# A nanobody at the aromatic loop of a GNAT acetyltransferase

A phenylalanine in one of the target's loops meets several nanobody side chains at once. Other aromatic residues share its loop, and nearby strands offer both polar and nonpolar surface. The target is an acetyltransferase (GNAT) family protein from Eubacteriales, and the binder is a nanobody of 116 residues.

Target sequence: MVAYYLDNRKIVGYYSLLLQEDNQCELNNLSVLPDYRHNNIGTALLNDAFIRAKNMGCVKINIGIVEENKILRKWYEDNGFTHTGIKKYDFFPFTCGYMEKPLQSKF

Starting binder: QLQLVESGGGLVQAGGSLRLSCTASGSGYDMGWFRQGPGKEREFVAVIFASDGEAYYVDSVKGRFTISRDNAKNTLYLQMNSLKSEDTAVYYCAAFTLYSPDEFYWGKGTRVTVSS

Here is the predicted structure of the unmutated complex.
Amino acid sequence: MVAYYLDNRKIVGYYSLLLQEDNQCELNNLSVLPDYRHNNIGTALLNDAFIRAKNMGCVKINIGIVEENKILRKWYEDNGFTHTGIKKYDFFPFTCGYMEKPLQSKF
Amino acid sequence: QLQLVESGGGLVQAGGSLRLSCTASGSGYDMGWFRQGPGKEREFVAVIFASDGEAYYVDSVKGRFTISRDNAKNTLYLQMNSLKSEDTAVYYCAAFTLYSPDEFYWGKGTRVTVSS
Repeated sequence: MVAYYLDNRKIVGYYSLLLQEDNQCELNNLSVLPDYRHNNIGTALLNDAFIRAKNMGCVKINIGIVEENKILRKWYEDNGFTHTGIKKYDFFPFTCGYMEKPLQSKF
Repeated sequence: QLQLVESGGGLVQAGGSLRLSCTASGSGYDMGWFRQGPGKEREFVAVIFASDGEAYYVDSVKGRFTISRDNAKNTLYLQMNSLKSEDTAVYYCAAFTLYSPDEFYWGKGTRVTVSS
């Protein structure tokens, strides 16, 4: 599924969720137009993604990042994601980084 | 199921240019180009990420090829300039996610032949 953030009927940000096995989902393509980034739109989209993923039955959100993108990694960390590993695929000139966030609290 | 349709391939002289297009039936994926030359395995050419517009290229095409994306049209482009005979290949549009990048959706491919 895809969700959009609108400003005066203009799409200025979006994300997608892909359902995975074992009640997990992947967050992908979270993006905000450069001119709108300083307005917390990215955080609003991310929080909406947490709610939608929970409503879809997901217990964890997974993401892949370009590992070399340290600013994006820090931003996800500040929003409750934990970095869990890396993998270098022979067919890419960059390293894949993996991060996750649990959606259900412990009792 | 996601469908990818490439176009823009053809026969071109060395030093020439071609522009490839790929239209996707859905969204939510990162997209890129791979190619398979005669007798070779499929190799990475370029990818562009929707999140920040960052593009990554194989070294052999840097400065000659430009990848771009029109998210409103779900369309991926590859502008190929200064073509060489070594660029002769079937070019495939690919859709994937970084979390599971070994599970690609592929187009049928578009053939590019560069003659000397």

That phenylalanine is target F94, and its loop neighbors include Y89, F91, F92 and P93. Residues are numbered sequentially along each chain, not by an antibody scheme. All structures and outcomes here are computed rather than measured.

Each round makes an edit to the reference, meaning the best design so far. The starting binder is the first reference.

## The target's strands and N29

Q: Is the L98I variant predicted to bind the target more tightly than the reference?

A: No, predicted binding is essentially unchanged. Binder L98, in the CDR3 loop, rests against target G64, I65, V66 and F94. Isoleucine keeps the strand contacts and trades F94 for C96, so either aliphatic shape seems to fit. An edit that only ties is not carried forward, and L98 stays.

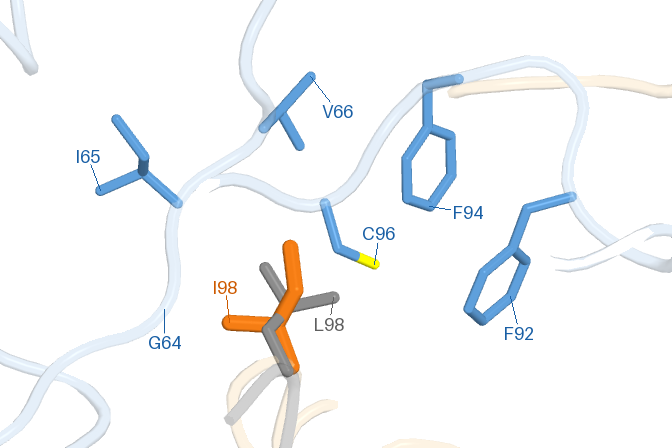
L98I beside target G64, I65, V66, F94 and C96, with the old side chain gray, the new one orange and target residues blue. Dashes in these pictures mark polar contacts in a single prediction; the text goes by what most predictions agree on, which may be fewer bonds.

Q: Does Y99F raise, lower or preserve predicted binding?

A: It preserves it. With or without its hydroxyl, the binder's ring lies against target Q20, E26, N62, I63 and Y98. This suggests that the ring does most of the work here. The reference keeps Y99.

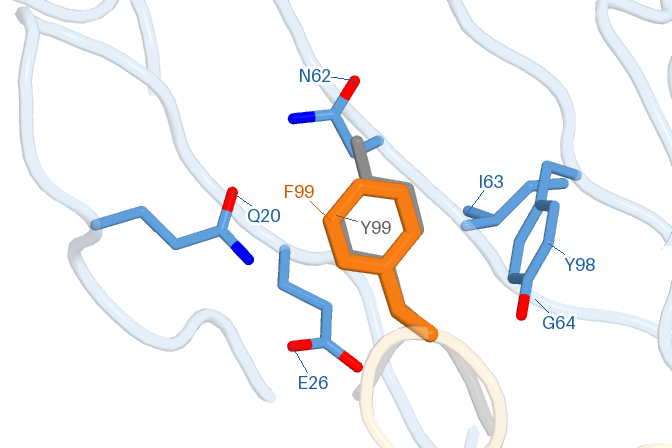
Y99F among target Q20, E26, N62, I63 and Y98.

Q: Would D30N be a step backward for this binder?

A: No, the prediction is more like standing still. Binder D30, in CDR1, hydrogen-bonds to target N29. Neutral asparagine only grazes N28 and N29, and binder L98 loses touch with target V66. The aspartate's bond apparently adds little as it stands. D30 remains.

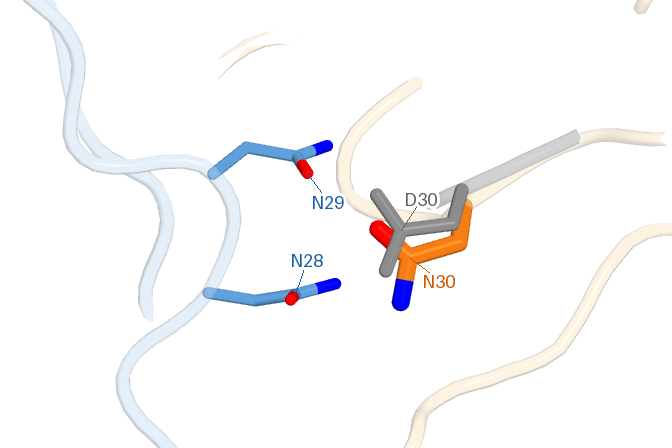
D30N next to target N28 and N29.

## Y89 and F91 of the aromatic loop

Q: P101E: keep or toss, binding-wise?

A: Either, since modelled binding is unaffected. Binder P101 touches target Y89 and F92. Glutamate stays against Y89 and adds a hydrogen bond to it, but gives up F92. The gain and the loss may cancel, and proline stays.

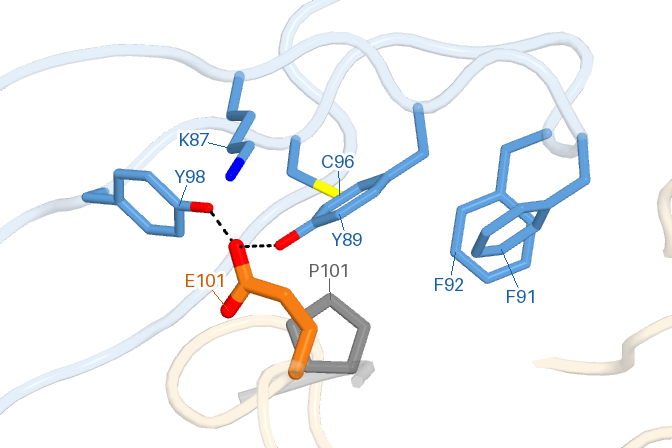
P101E near target Y89, F91 and F92.

Q: Is the F104H variant expected to bind the target worse?

A: No, about equally. Binder F104, at the end of CDR3, leans on target F91, and histidine does the same. A smaller, more polar ring appears adequate here. The reference is unchanged.

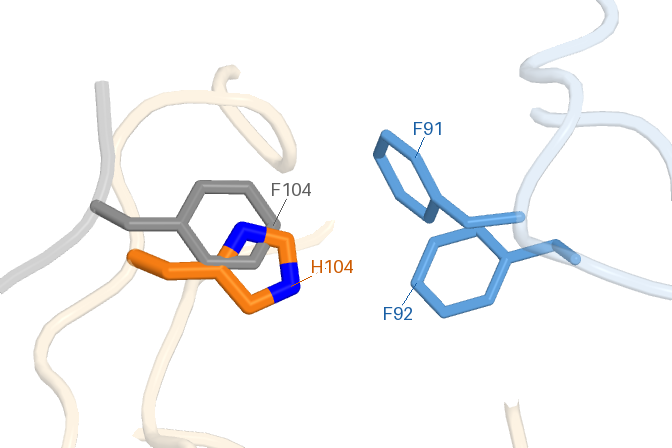
F104H beside target F91 and F92.

## Around the binder's CDR2

Q: How does S51D alter the interaction between binder and target?

A: It leaves the predicted interaction much as it was. Binder S51 skims target L30, S31 and R37. Aspartate skims these and L72, but forms no salt bridge with the arginine, which may be why the charge brings no benefit. S51 stays.

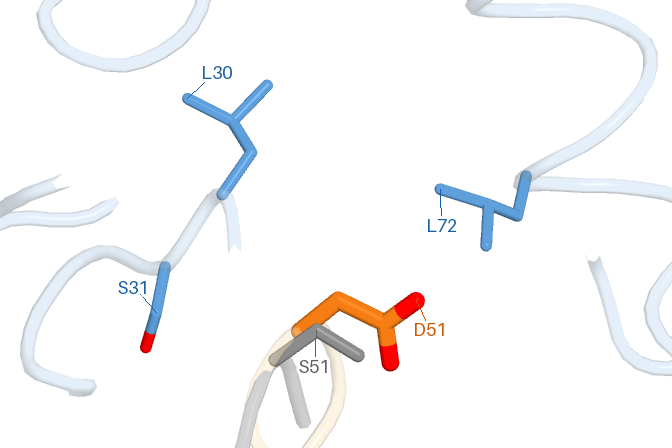
S51D near target L30, S31 and L72.

Q: Is the Y56I variant computed to bind more tightly than the reference?

A: No, computed binding is essentially the same. Binder Y56 spans target V66 and F94, whereas the shorter isoleucine reaches only F94. Its contact with V66 therefore looks dispensable. The reference retains Y56.

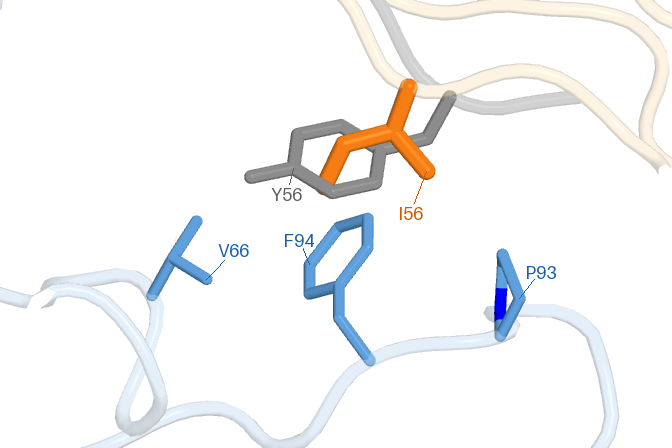
Y56I beside target V66, P93 and F94.

Q: Is S51L predicted to raise, lower or preserve binding?

A: To preserve it. Leucine replaces serine's glancing contacts with real packing against target L30, S31 and L72. Binder positions 51 and 52 also gain backbone hydrogen bonds to target R37, while binder L98 exchanges V66 for F92. The contacts do not explain why this fuller interface brings no gain. Serine stays.

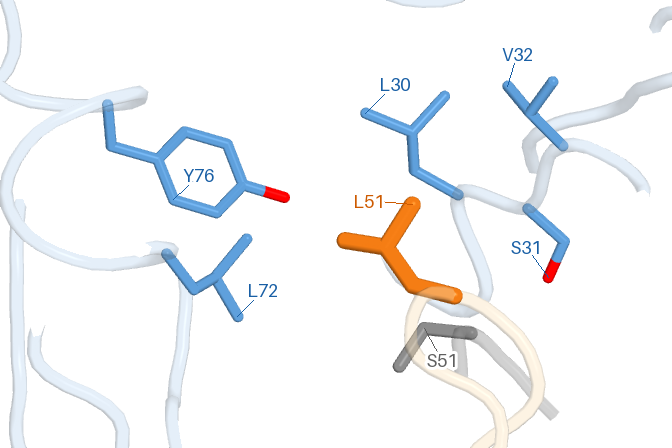
S51L among target L30, S31, V32, L72 and Y76.

## The rings of F91 and F92

Q: Would F104V set this binder back?

A: No, by prediction it holds its ground. Valine loses the contact that binder F104 makes with target F91 and finds no lasting replacement, and binder L98 slips off V66. As with histidine, the result suggests that phenylalanine is not essential here, perhaps because binder F34 and F44 also cover F91. The reference stands.

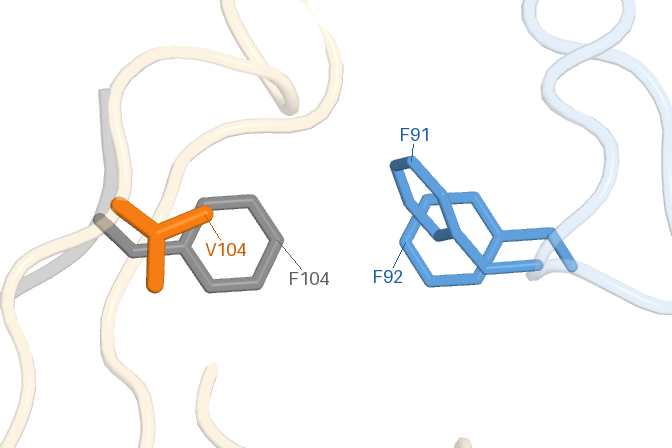
F104V near target F91 and F92.

Q: F96I: keep or toss, as far as binding goes?

A: Either; predicted binding is about the same. Binder F96 sits against target F92, while isoleucine only brushes F92 and N28. Binder L98 picks up target F92 and C96, as binder T97 loses N28 and P101 loses F92. CDR3 seems able to redistribute its contacts at little cost. F96 remains.

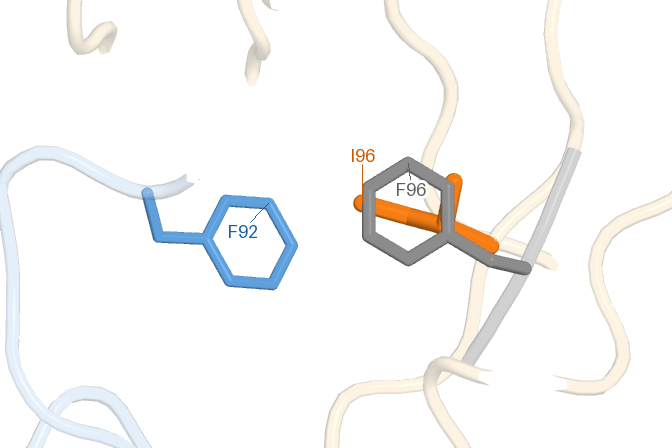
F96I beside target F92.

## N29 and the surface around F94

Q: Is the D30E variant going to bind the target worse?

A: No, it is predicted to bind better. Glutamate hydrogen-bonds to target N29 just as aspartate does, and binder L98 loses contact with V66, so the contacts alone do not explain the gain. The longer side chain may reach N29 with better geometry than aspartate or the equally short asparagine can. The D30E variant becomes the reference.

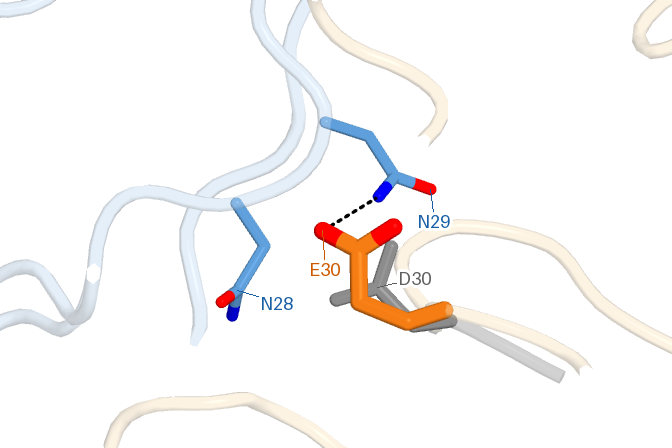
D30E next to target N28 and N29.

Q: How does V47I change the binder's interaction with the target?

A: The modelled interaction is diminished. Binder V47, in the framework just before CDR2, touches target F94, and so does isoleucine. Nearby, binder Y56 shifts from target V66 to P93. Since Y56I gives up V66 without penalty, crowding by the extra carbon is a likelier cause than that lost contact. V47 stays.

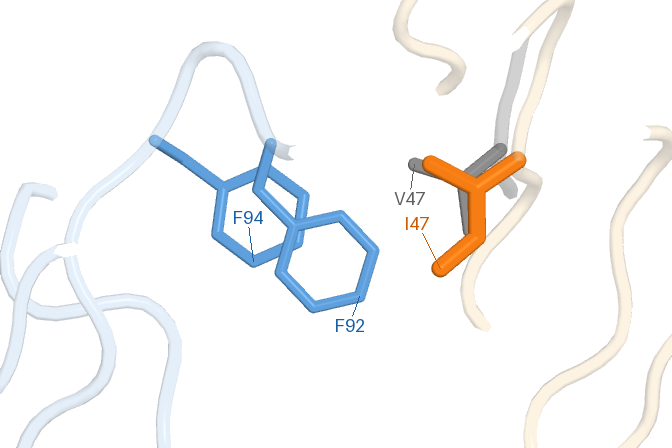
V47I beside target F92 and F94.

Q: Is the L98Y variant expected to bind more tightly than the reference?

A: No, predicted binding is weaker. In this reference, binder L98 contacts target G64, I65 and F94. Tyrosine swaps F94 for C96 and makes a backbone hydrogen bond with the target's own Y98. Binder N71 and Y99 gain hydrogen bonds to target Y14 and the I63 backbone, respectively, while binder T97 loses N28 and P101 loses F92.

Isoleucine also trades F94 for C96 and does no harm, so the trouble is more plausibly tyrosine's bulk or polarity. The reference keeps leucine.

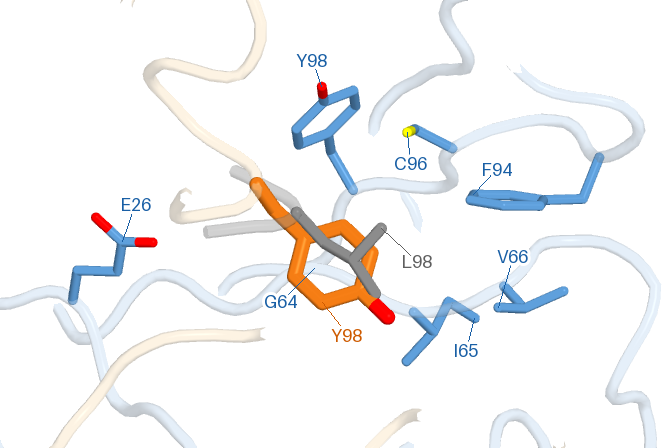
Binder edit L98Y among target G64, I65, F94, C96 and Y98.

Q: Would V47F be a step backward?

A: Yes, predicted binding worsens greatly. Phenylalanine still meets target F94, but losses spread across the interface. Binder G28 and D52 lose their hydrogen bonds to target N29 and N69, and binder F44 leaves F92. In return, binder Y56 reaches P93 and N71 bonds to Y14.

Together with V47I, this suggests a tight space in which the penalty grows with side-chain size. Valine stays.

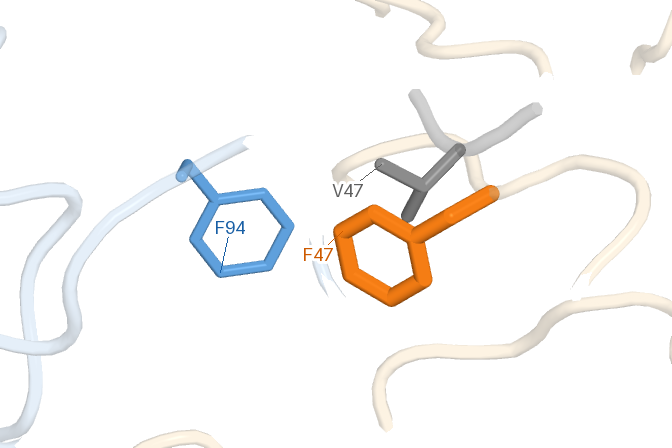
V47F beside target F94.

## CDR2 and CDR3 across the target's face

Q: S51Q: keep or toss, for binding?

A: Either, as computed binding is unaffected. Where binder S51 lightly touches target L30, S31, R37 and L72, glutamine settles against L30, L72 and Y76 and hydrogen-bonds to Y76. Binder N71 also gains a bond to target Y14. Charged, nonpolar and polar replacements all tie here, so the position seems to have little influence. S51 is retained.

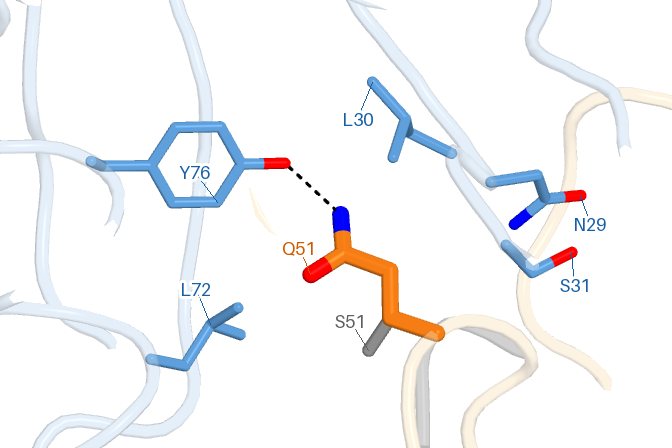
S51Q among target L30, S31, L72 and Y76.

Q: Is the F49I variant predicted to bind the target worse?

A: No, better. Binder F49 lies against target V66 and F94, and isoleucine keeps both partners. Binder Y56 gains target P93, while P101 loses F92. A compact, branched side chain may fit this nonpolar patch more comfortably than a broad ring. F49I joins D30E in the reference.

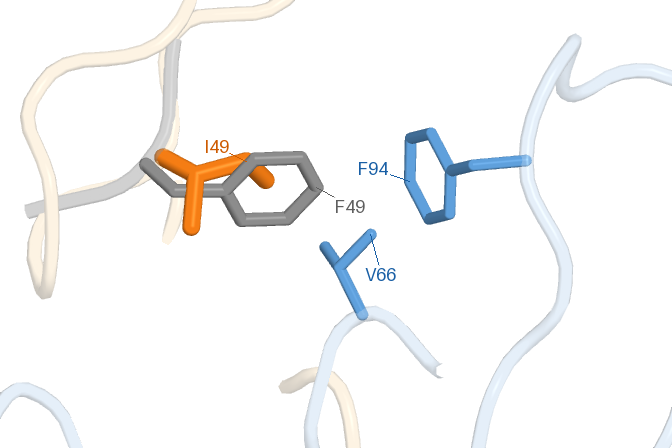
F49I beside target V66 and F94.

Q: What does S100R do to the interaction between binder and target?

A: The predicted interaction is enhanced. Binder S100, in CDR3, just grazes target E26. Arginine makes similarly light contact with Q20 and E26, and binder N71 loses a contact with target Y14. Attraction between the positive side chain and the negative E26 could account for the gain, though no salt bridge appears. S100R is carried into the reference.

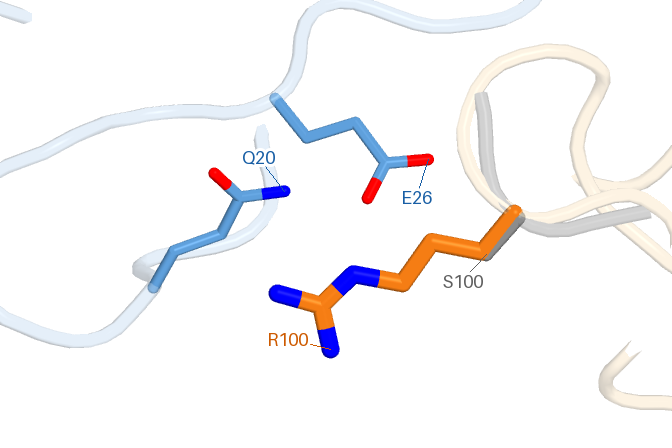
S100R near target Q20 and E26.

Q: Does I49Q raise, lower or preserve modelled binding?

A: It lowers it sharply. Binder I49 touches target V66 and F94. Glutamine keeps V66 and hydrogen-bonds to N69, but leaves F94. Binder F34 loses target F91, Y56 moves from P93 to V66, and N71 and P101 regain Y14 and F92.

Both phenylalanine and isoleucine offer F94 a nonpolar surface, and a hydrogen bond apparently cannot make up for placing an amide there. The reference keeps I49.

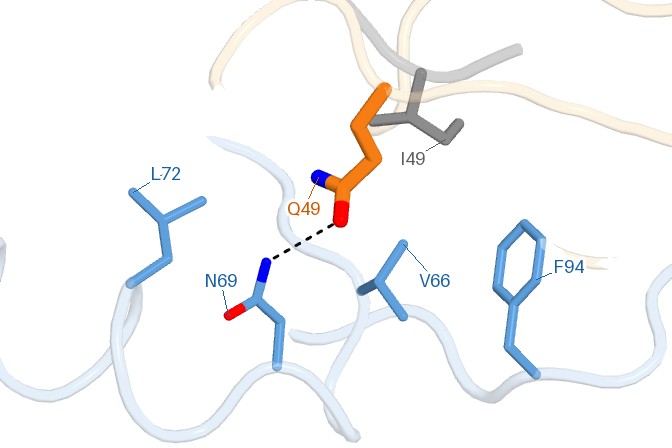
I49Q among target V66, N69, L72 and F94.

## The whole interface

The best design overall carries D30E, F49I and S100R. It is predicted to bind far better than the starting binder, and its interface is modelled with confidence.

Final binder: QLQLVESGGGLVQAGGSLRLSCTASGSGYEMGWFRQGPGKEREFVAVIIASDGEAYYVDSVKGRFTISRDNAKNTLYLQMNSLKSEDTAVYYCAAFTLYRPDEFYWGKGTRVTVSS

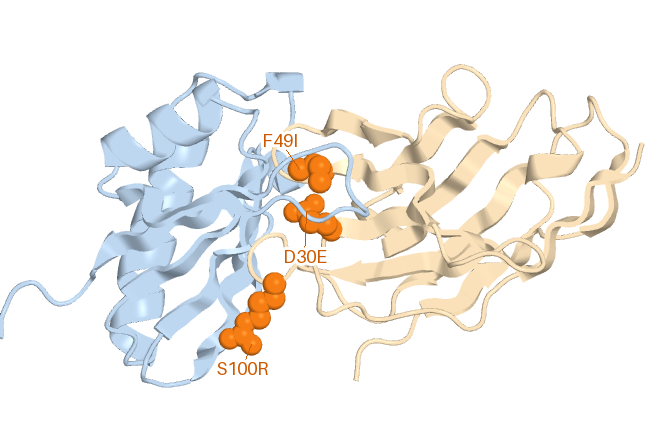
The final complex, with the target pale blue, the binder pale orange and the side chains from D30E, F49I and S100R as orange spheres.

The predictions favor a closely fitted nonpolar surface around target F94 and V66, built from binder positions 47, 49, 56 and 98. Valine does best at 47 and isoleucine at 49. Leucine or isoleucine serves at 98, and tyrosine or isoleucine at 56. Binder F34 and F44 cover more of the aromatic loop, while D52 and T97 hydrogen-bond to target N69 and E26, although no round tests these binder residues.

On the polar side, the predictions favor glutamate at binder position 30, near target N29, though its hydrogen bond is not among the final model's contacts. They also favor arginine at 100, near target E26, and accept either tyrosine or phenylalanine at 99. Binder positions 51, 96, 101 and 104 tolerate the replacements tried without gaining from them.

What the predictions disfavor is extra bulk at 47, tyrosine at 98 and polar glutamine at 49. Around target F94, a nonpolar side chain of suitable size appears to be worth more than an added hydrogen bond.